# Designing a minibinder against Paramecium LAMTOR5

The target is late endosomal/lysosomal adaptor and MAPK and MTOR activator 5 (LAMTOR5) from Paramecium, possibly one domain of it. Its site combines a largely hydrophobic helical face, a neighbouring beta strand and adjoining loops.

Target sequence: MDESGIIGQMILESSGRIKKSSGTLDNPKLIPFITTIVSSTAKILEKQSLNRVTLSYQESDIIIYIDQSDIVVLERKK

Starting 69-residue binder: MEELMKKLGVTPKQHKLFMKLAPILYKNFPGAKYFIVENDGQSPETKRKQKQFNELYKAYKEIKDALEN

Structure prediction before any mutation:
């Protein structure tokens, strides 16, 4: 088991195409919800460079951020 | 919800964006708290906006939970 506790991953291109998905996040139905979360959050916060969102659960976190135009989503066990 | 949004100073545009996002979080990511984290040392303004969103979402969940039970 890795020390980060990564149990799911999804990487989306700026086009919306999946580069990678695995584990708990291997579900293409999540794509439109992920992209809406990213775009709406940026607009609410009015920070163009801020694209990190954490959805915090009791035993894990889902972390969403932008890396060179890709949307990266990780689920990490606490 | 309308009184809390007025107390928190939410603009009509921010209200519209929140109402688009909250059902997605509630239905597709249930049980989540909602945080927005930049780099370490987030500004006080960013912290206030994060708190504002999370308080709205908590109220939204309470209303939706009541309607579904």
């Amino acid at each position: 088991m890795d020390e980060s506790g990564i149990i799911g991953q999804m990487i989306l291109e700026s086009s919306g195409r999946i580069k990678k998905s695995s584990g708990t996040l291997d579900n293409p139905k999540l794509i439109p919800f992920i992209t809406t979360i990213v775009s709406s959050t940026a607009k609410i916060l009015e920070k163009q460079s801020l694209n990190r969102v954490t959805l915090s659960y009791q035993e894990s976190d889902i972390i969403i951020y932008i890396d060179q135009s890709d949307i990266v989503v990780l689920e990490r066990k606490k | 919800m309308e009184e809390l949004m007025k107390k928190l100073g939410v603009t009509p545009k921010q209200h519209k964006l929140f109402m688009k996002l909250a059902p997605i979080l509630y239905k597709n990511f249930p049980g989540a708290k909602y945080f927005i984290v930049e780099n370490d040392g987030q500004s006080p303004e960013t912290k206030r906006k994060q708190k504002q969103f999370n308080e709205l979402y908590k109220a939204y969940k309470e209303i939706k939970d009541a309607l579904e039970n």

All structures and binding effects here are computed predictions, with no experimental measurement behind them. Each step alters the working design, the best so far, and is compared with it. Residues belong to the binder unless marked as the target's.

1. Problem: What does Leu25Phe do in helix 2? Solution: Predicted affinity decreases. Leu25 rests against target Ile37 and Leu55, whereas the variant has no reliable bound arrangement. The ring may be too bulky for this aliphatic patch, and leucine stays.

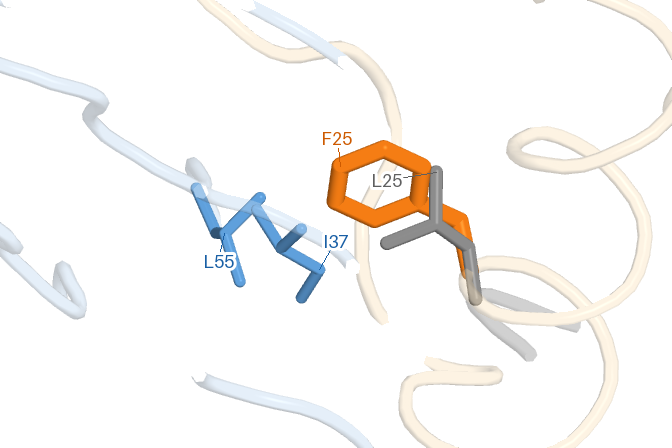
Leu25Phe near target Ile37 and Leu55, with the old side chain gray, the new one orange and target residues blue. Throughout, dashed lines are the polar contacts of just the one model drawn; the description keeps to bonds found in a majority of the models.

2. Problem: How does Tyr34Phe in strand 1 fare? Solution: Predicted affinity is about the same. Tyr34 only grazes target Thr54 and Leu55, while phenylalanine contacts target Ser56 and forms a backbone hydrogen bond with it. The hydroxyl seems dispensable in this design, but the change is not kept.

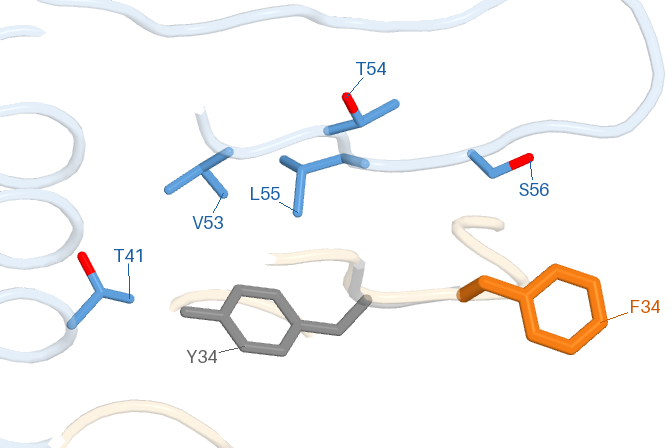
Tyr34Phe near target Thr41 and Val53 through Ser56.

3. Problem: What follows from Ala32Val, in the loop before strand 1? Solution: Predicted affinity holds steady. Alanine touches target Tyr57, and the larger valine also reaches target Leu55. The extra hydrophobic contact brings no evident benefit, so alanine remains.

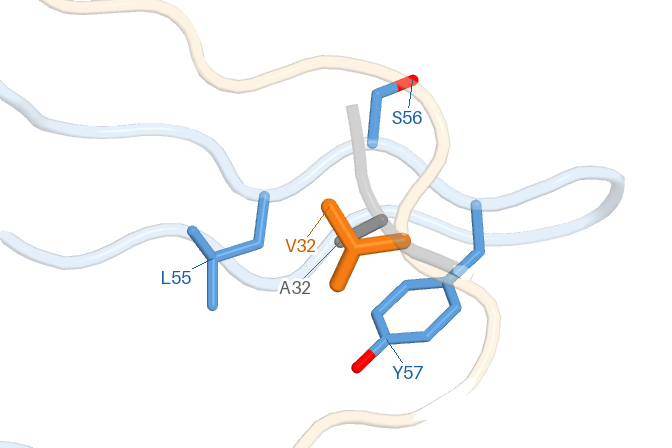
Ala32Val beside target Leu55, Ser56 and Tyr57.

4. Problem: What about Lys33Gln/Phe35Ile in strand 1? Solution: There is little change in predicted affinity. Position 33 keeps its backbone hydrogen bond to target Ser56, which needs no particular side chain. Phe35 skims target Val53 and Thr54, whereas isoleucine meets target Leu55, and Thr46 gains contact with target Leu45. Neither change is kept.

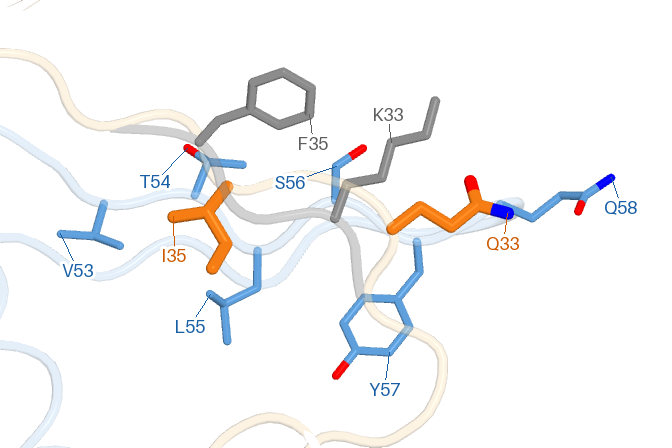
Lys33Gln/Phe35Ile along target Val53 through Gln58.

5. Problem: How does the loop respond to Phe29Tyr/Ala32Gly? Solution: Predicted affinity decreases. Phe29 lies among target Leu30, Phe33, Ile34, Ile37 and Leu55, and Ala32 against target Tyr57, but the variant cannot be placed confidently. A hydroxyl in hydrophobic surroundings or a loop loosened by glycine could be responsible. Both changes are dropped.

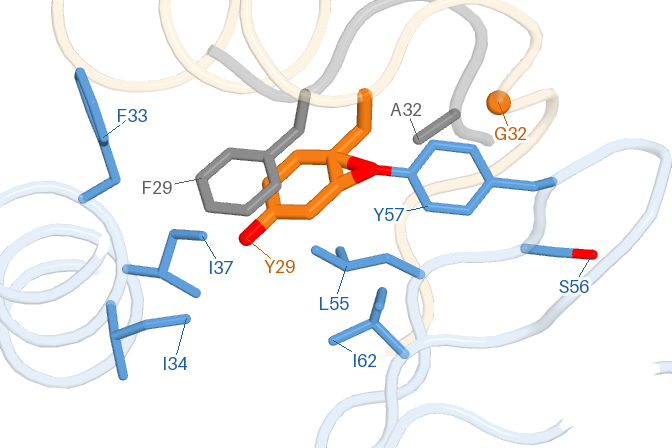
Phe29Tyr/Ala32Gly with target residues including Phe33, Ile37, Leu55 and Tyr57.

6. Problem: What does Gln14Tyr/Asn28Met do in helix 2? Solution: Predicted affinity stays level. Gln14 has no consistent partner, while tyrosine reaches target Ile44, and position 28 stays on target Phe33. Thr46 and Lys49 gain contacts with target Leu45 and Ile44, but Leu25 loses target Ile37 and Phe29 loses target Phe33. These shifts may cancel, and the pair is set aside.

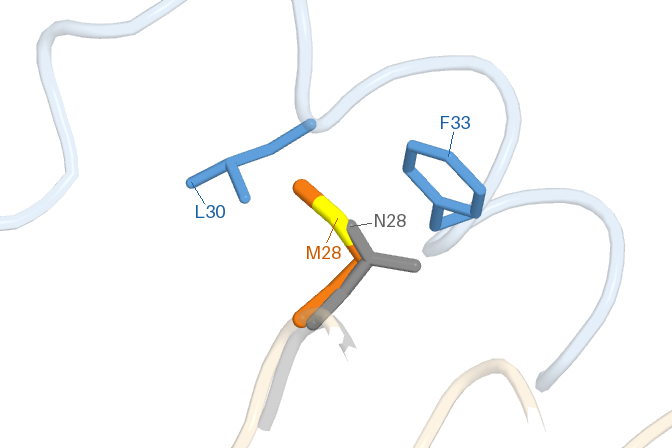
Asn28Met beside target Leu30 and Phe33.

7. Problem: What happens with Pro30Trp in the loop? Solution: Predicted affinity decreases sharply. Proline only brushes target Tyr57, yet with tryptophan no dependable complex emerges. So small a contact hardly explains the loss. Proline, which stays, may shape the loop, or tryptophan may not fit.

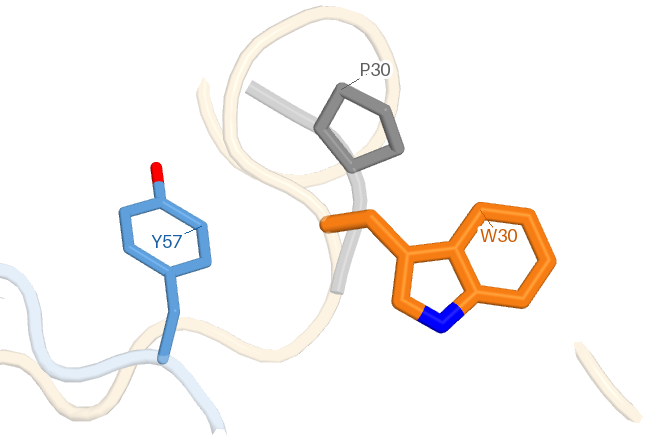
Pro30Trp beside target Tyr57.

8. Problem: How does Lys49Gln in helix 3 fare? Solution: Predicted affinity is essentially unchanged. Lysine lightly touches target Ile44, Leu45 and Glu46, and glutamine grazes the first two. The charge appears to matter little in this arrangement, and lysine remains.

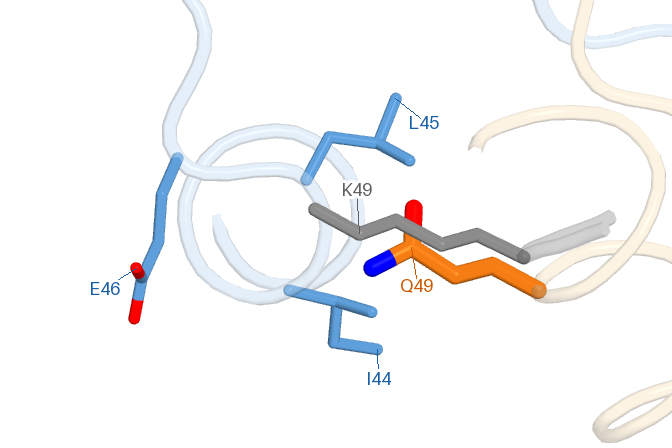
Lys49Gln near target Ile44, Leu45 and Glu46.

9. Problem: What follows from Asn28Tyr/Phe29Met, where helix 2 meets the loop? Solution: A large decrease in predicted affinity. Asn28 contacts target Phe33 and Phe29 covers the adjacent hydrophobic patch, but the variant's placement is uncertain. This step cannot separate the two changes, and neither is kept.

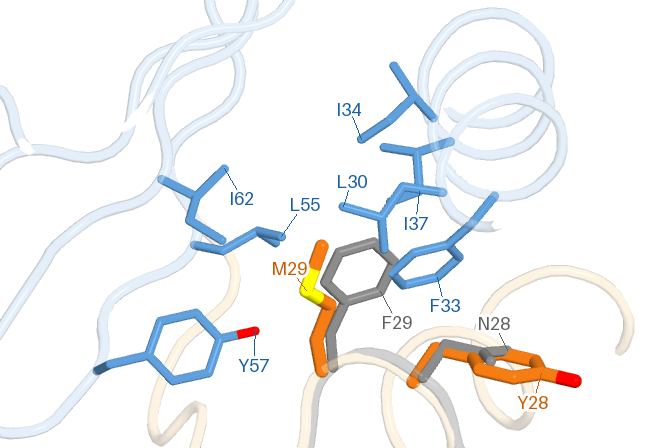
Asn28Tyr/Phe29Met with target residues including Leu30, Phe33, Ile37 and Leu55.

10. Problem: What does Phe35Lys do in strand 1? Solution: Predicted affinity increases greatly. Where phenylalanine only skims target Val53 and Thr54, lysine forms a backbone hydrogen bond with target Thr54. Phe18, Ile24 and Ala32 gain contacts with target Ile44, Ile37 and Leu55 respectively, while Leu25 loses target Ile37 and Phe29 loses target Phe33. Because the new bond joins backbones, the side chain probably acts indirectly: flexible, polar lysine may let the strands pair better than phenylalanine or isoleucine does. This becomes the working design.

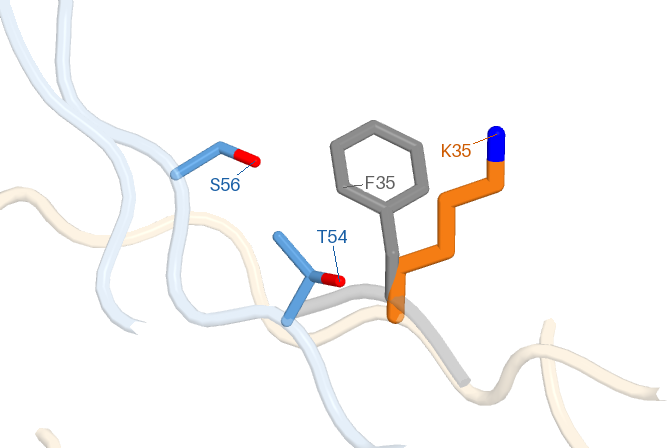
Phe35Lys beside target Thr54 and Ser56.

11. Problem: What about Phe18Tyr in helix 2? Solution: Predicted affinity hardly moves. Either ring lies against target Ile44, so the hydroxyl seems merely tolerated. Although Lys20 gains contact with target Thr36, phenylalanine stays.

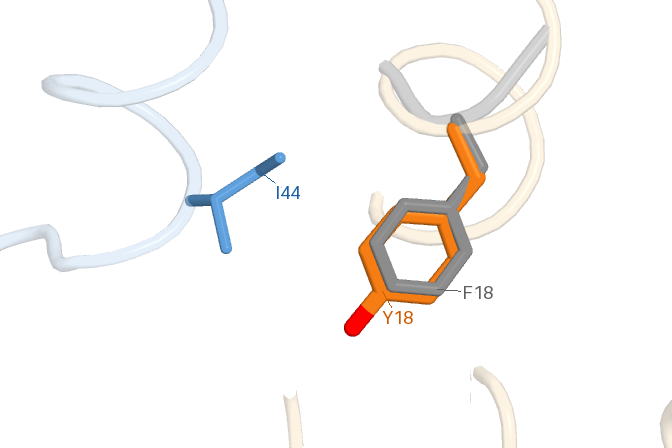
Phe18Tyr beside target Ile44.

12. Problem: How does the loop change Phe29Met fare alone? Solution: Predicted affinity decreases steeply. Phe29 now sits against target Ile37, Leu55 and Ile62, with a backbone hydrogen bond to target Tyr57. Methionine yields no trustworthy bound structure and is rejected. A flexible chain apparently cannot replace the broad, rigid ring, which could also account for step 9.

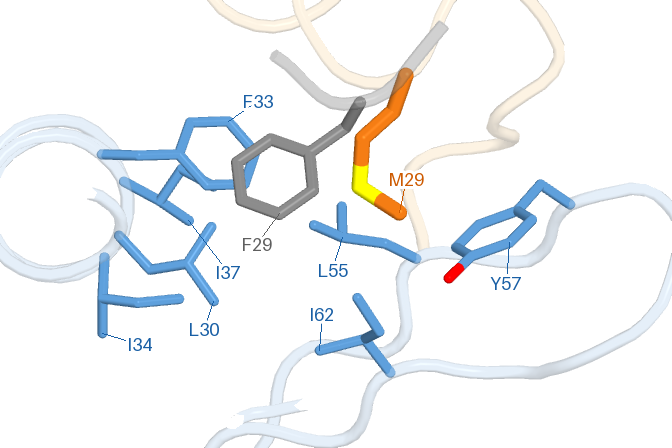
Phe29Met with target residues including Ile37, Leu55, Tyr57 and Ile62.

13. Problem: What happens with Leu21Ile/Asn28Phe in helix 2? Solution: Predicted affinity increases. Position 21 keeps target Ser40 but loses target Ile37, and position 28 still meets target Phe33, now with an aromatic ring. Binder Glu45 also no longer lies close to the like-charged target Glu46. Ring packing or reduced repulsion may help, though neither change can be credited alone. Both join the working design.

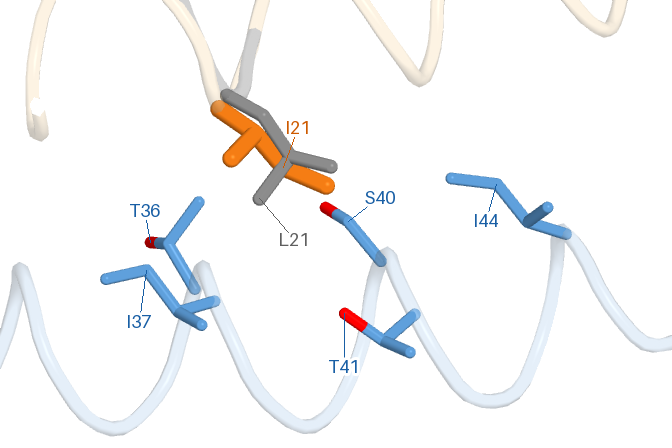
Leu21Ile near target Thr36, Ile37, Ser40, Thr41 and Ile44.

14. Problem: What does Tyr34Leu do in strand 1? Solution: It greatly decreases predicted affinity. Tyr34 now hydrogen-bonds to target Thr41 and rests on target Val53 and Leu55. Leucine retains only target Val53, and Phe18 loses target Ile44. The shorter side chain probably cannot span the target's strand and helix, so tyrosine stays.

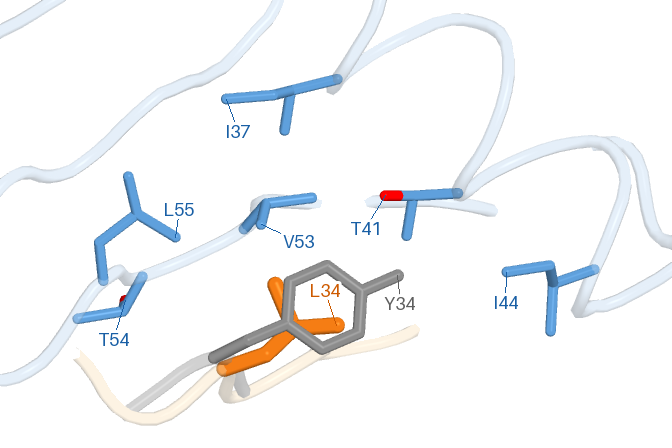
Tyr34Leu with target residues including Thr41, Val53 and Leu55.

15. Problem: What follows from Gln14Lys/Val37Met, in helix 2 and strand 1? Solution: Predicted affinity decreases sharply. Gln14 now touches target Ile44 and hydrogen-bonds to its backbone, whereas lysine finds no lasting partner. Methionine preserves valine's backbone bonds to target Asn51 and Arg52 and its packing against the latter. The contacts point toward position 14 without isolating it, and the pair is dropped.

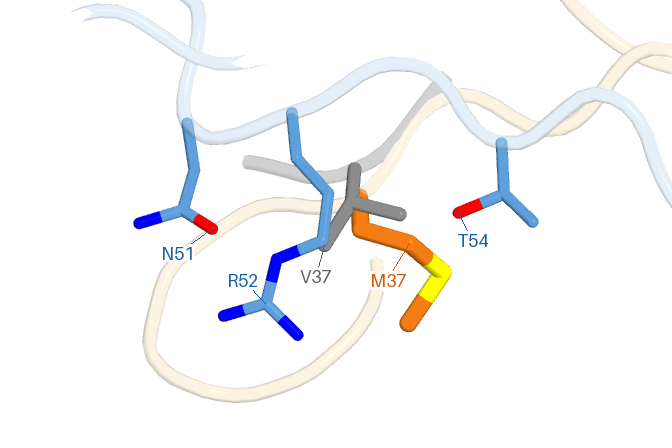
Val37Met beside target Asn51, Arg52 and Thr54.

16. Problem: How does Tyr34Ser in strand 1 fare? Solution: Predicted affinity decreases by a wide margin. Tyrosine's contacts with target Thr41, Val53 and Leu55 give way to an uncertain complex, so serine is rejected. Together with steps 2 and 14, this suggests that the ring matters and that a hydroxyl on a short side chain is no substitute.

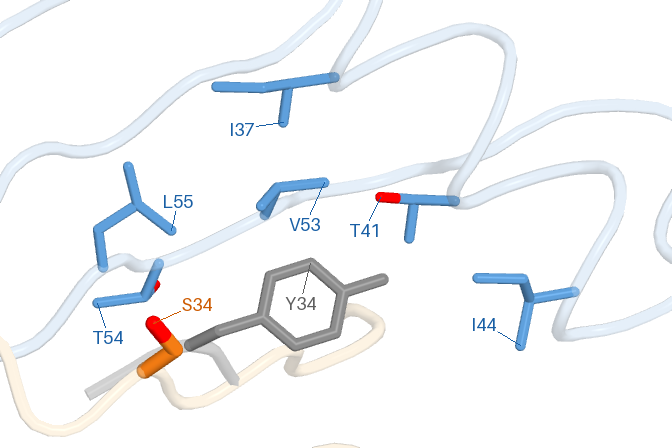
Tyr34Ser with target residues including Thr41, Val53 and Leu55.

17. Problem: What about Val37Met/Lys49Asn, in strand 1 and helix 3? Solution: Predicted affinity decreases. Position 37 again keeps its contacts. Lys49 now hydrogen-bonds to the backbone of target Ile44, while the shorter asparagine touches that residue without the bond. That loss may matter, but methionine is shared with step 15 and could contribute to both decreases. Neither change is kept.

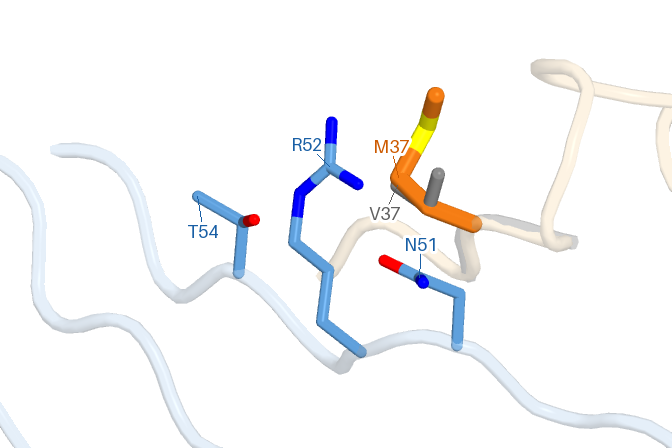
Val37Met near target Asn51, Arg52 and Thr54.

18. Problem: What does Glu38Asp do in strand 1? Solution: Predicted affinity increases. Both acidic residues lie against target Gln48, so the contacts do not explain the gain. The shorter side chain may fit better beside this target loop, and it joins the working design.

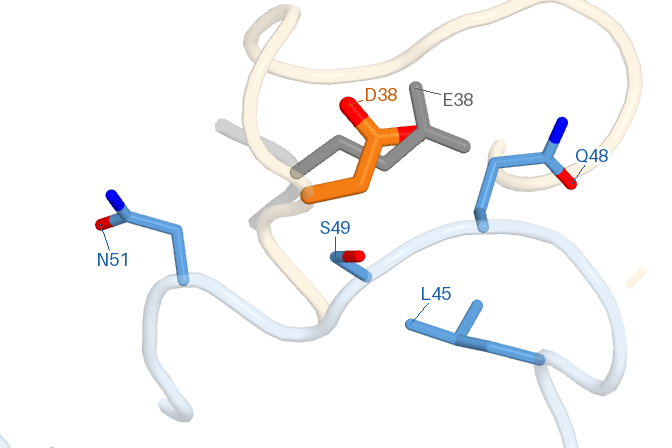
Glu38Asp near target Leu45, Gln48, Ser49 and Asn51.

The best design overall carries Leu21Ile/Asn28Phe/Phe35Lys/Glu38Asp. Its interface is confidently modelled, and its predicted affinity is far above that of the start.

Final sequence: MEELMKKLGVTPKQHKLFMKIAPILYKFFPGAKYKIVDNDGQSPETKRKQKQFNELYKAYKEIKDALEN

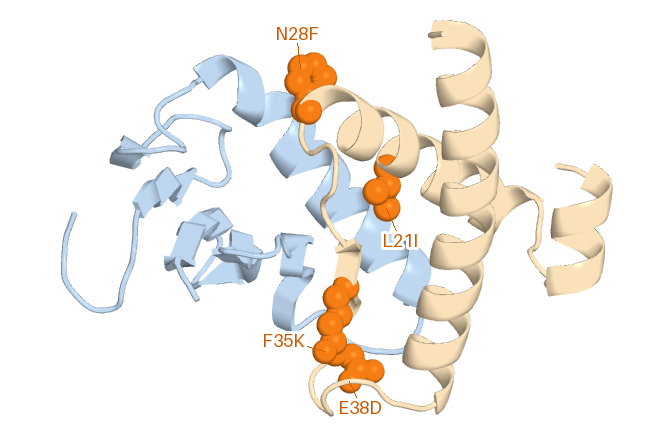
The final complex, with the target pale blue, the binder pale orange and side chains that differ from the start as orange spheres.

Against this target, the predictions favor hydrophobic packing on the helical face together with strand pairing. Leu17, Phe18, Ile21, Ile24 and Phe28 cover the helix from target Phe33 to Ile44, with Ile21 and Phe28 supported only as a pair. Nearby, the preferred residues are aliphatic leucine at 25, phenylalanine at 29 and proline at 30. Position 34 favors an aromatic ring, with tyrosine also reaching target Thr41.

Binder positions 33, 35, 37 and 39 form backbone bonds along the stretch from target Ser56 to Ser49. Here the predictions favor lysine over a hydrophobic residue at 35 and aspartate over glutamate at 38. Paired changes give more tentative support for keeping Val37, and for the polar Gln14 and Lys49, which finally make a hydrogen bond and a salt bridge respectively with target Glu46. The predictions argue against bulky rings at 25 or 30, against removing the rings at 29 or 34, and against assuming that an added contact means a better design.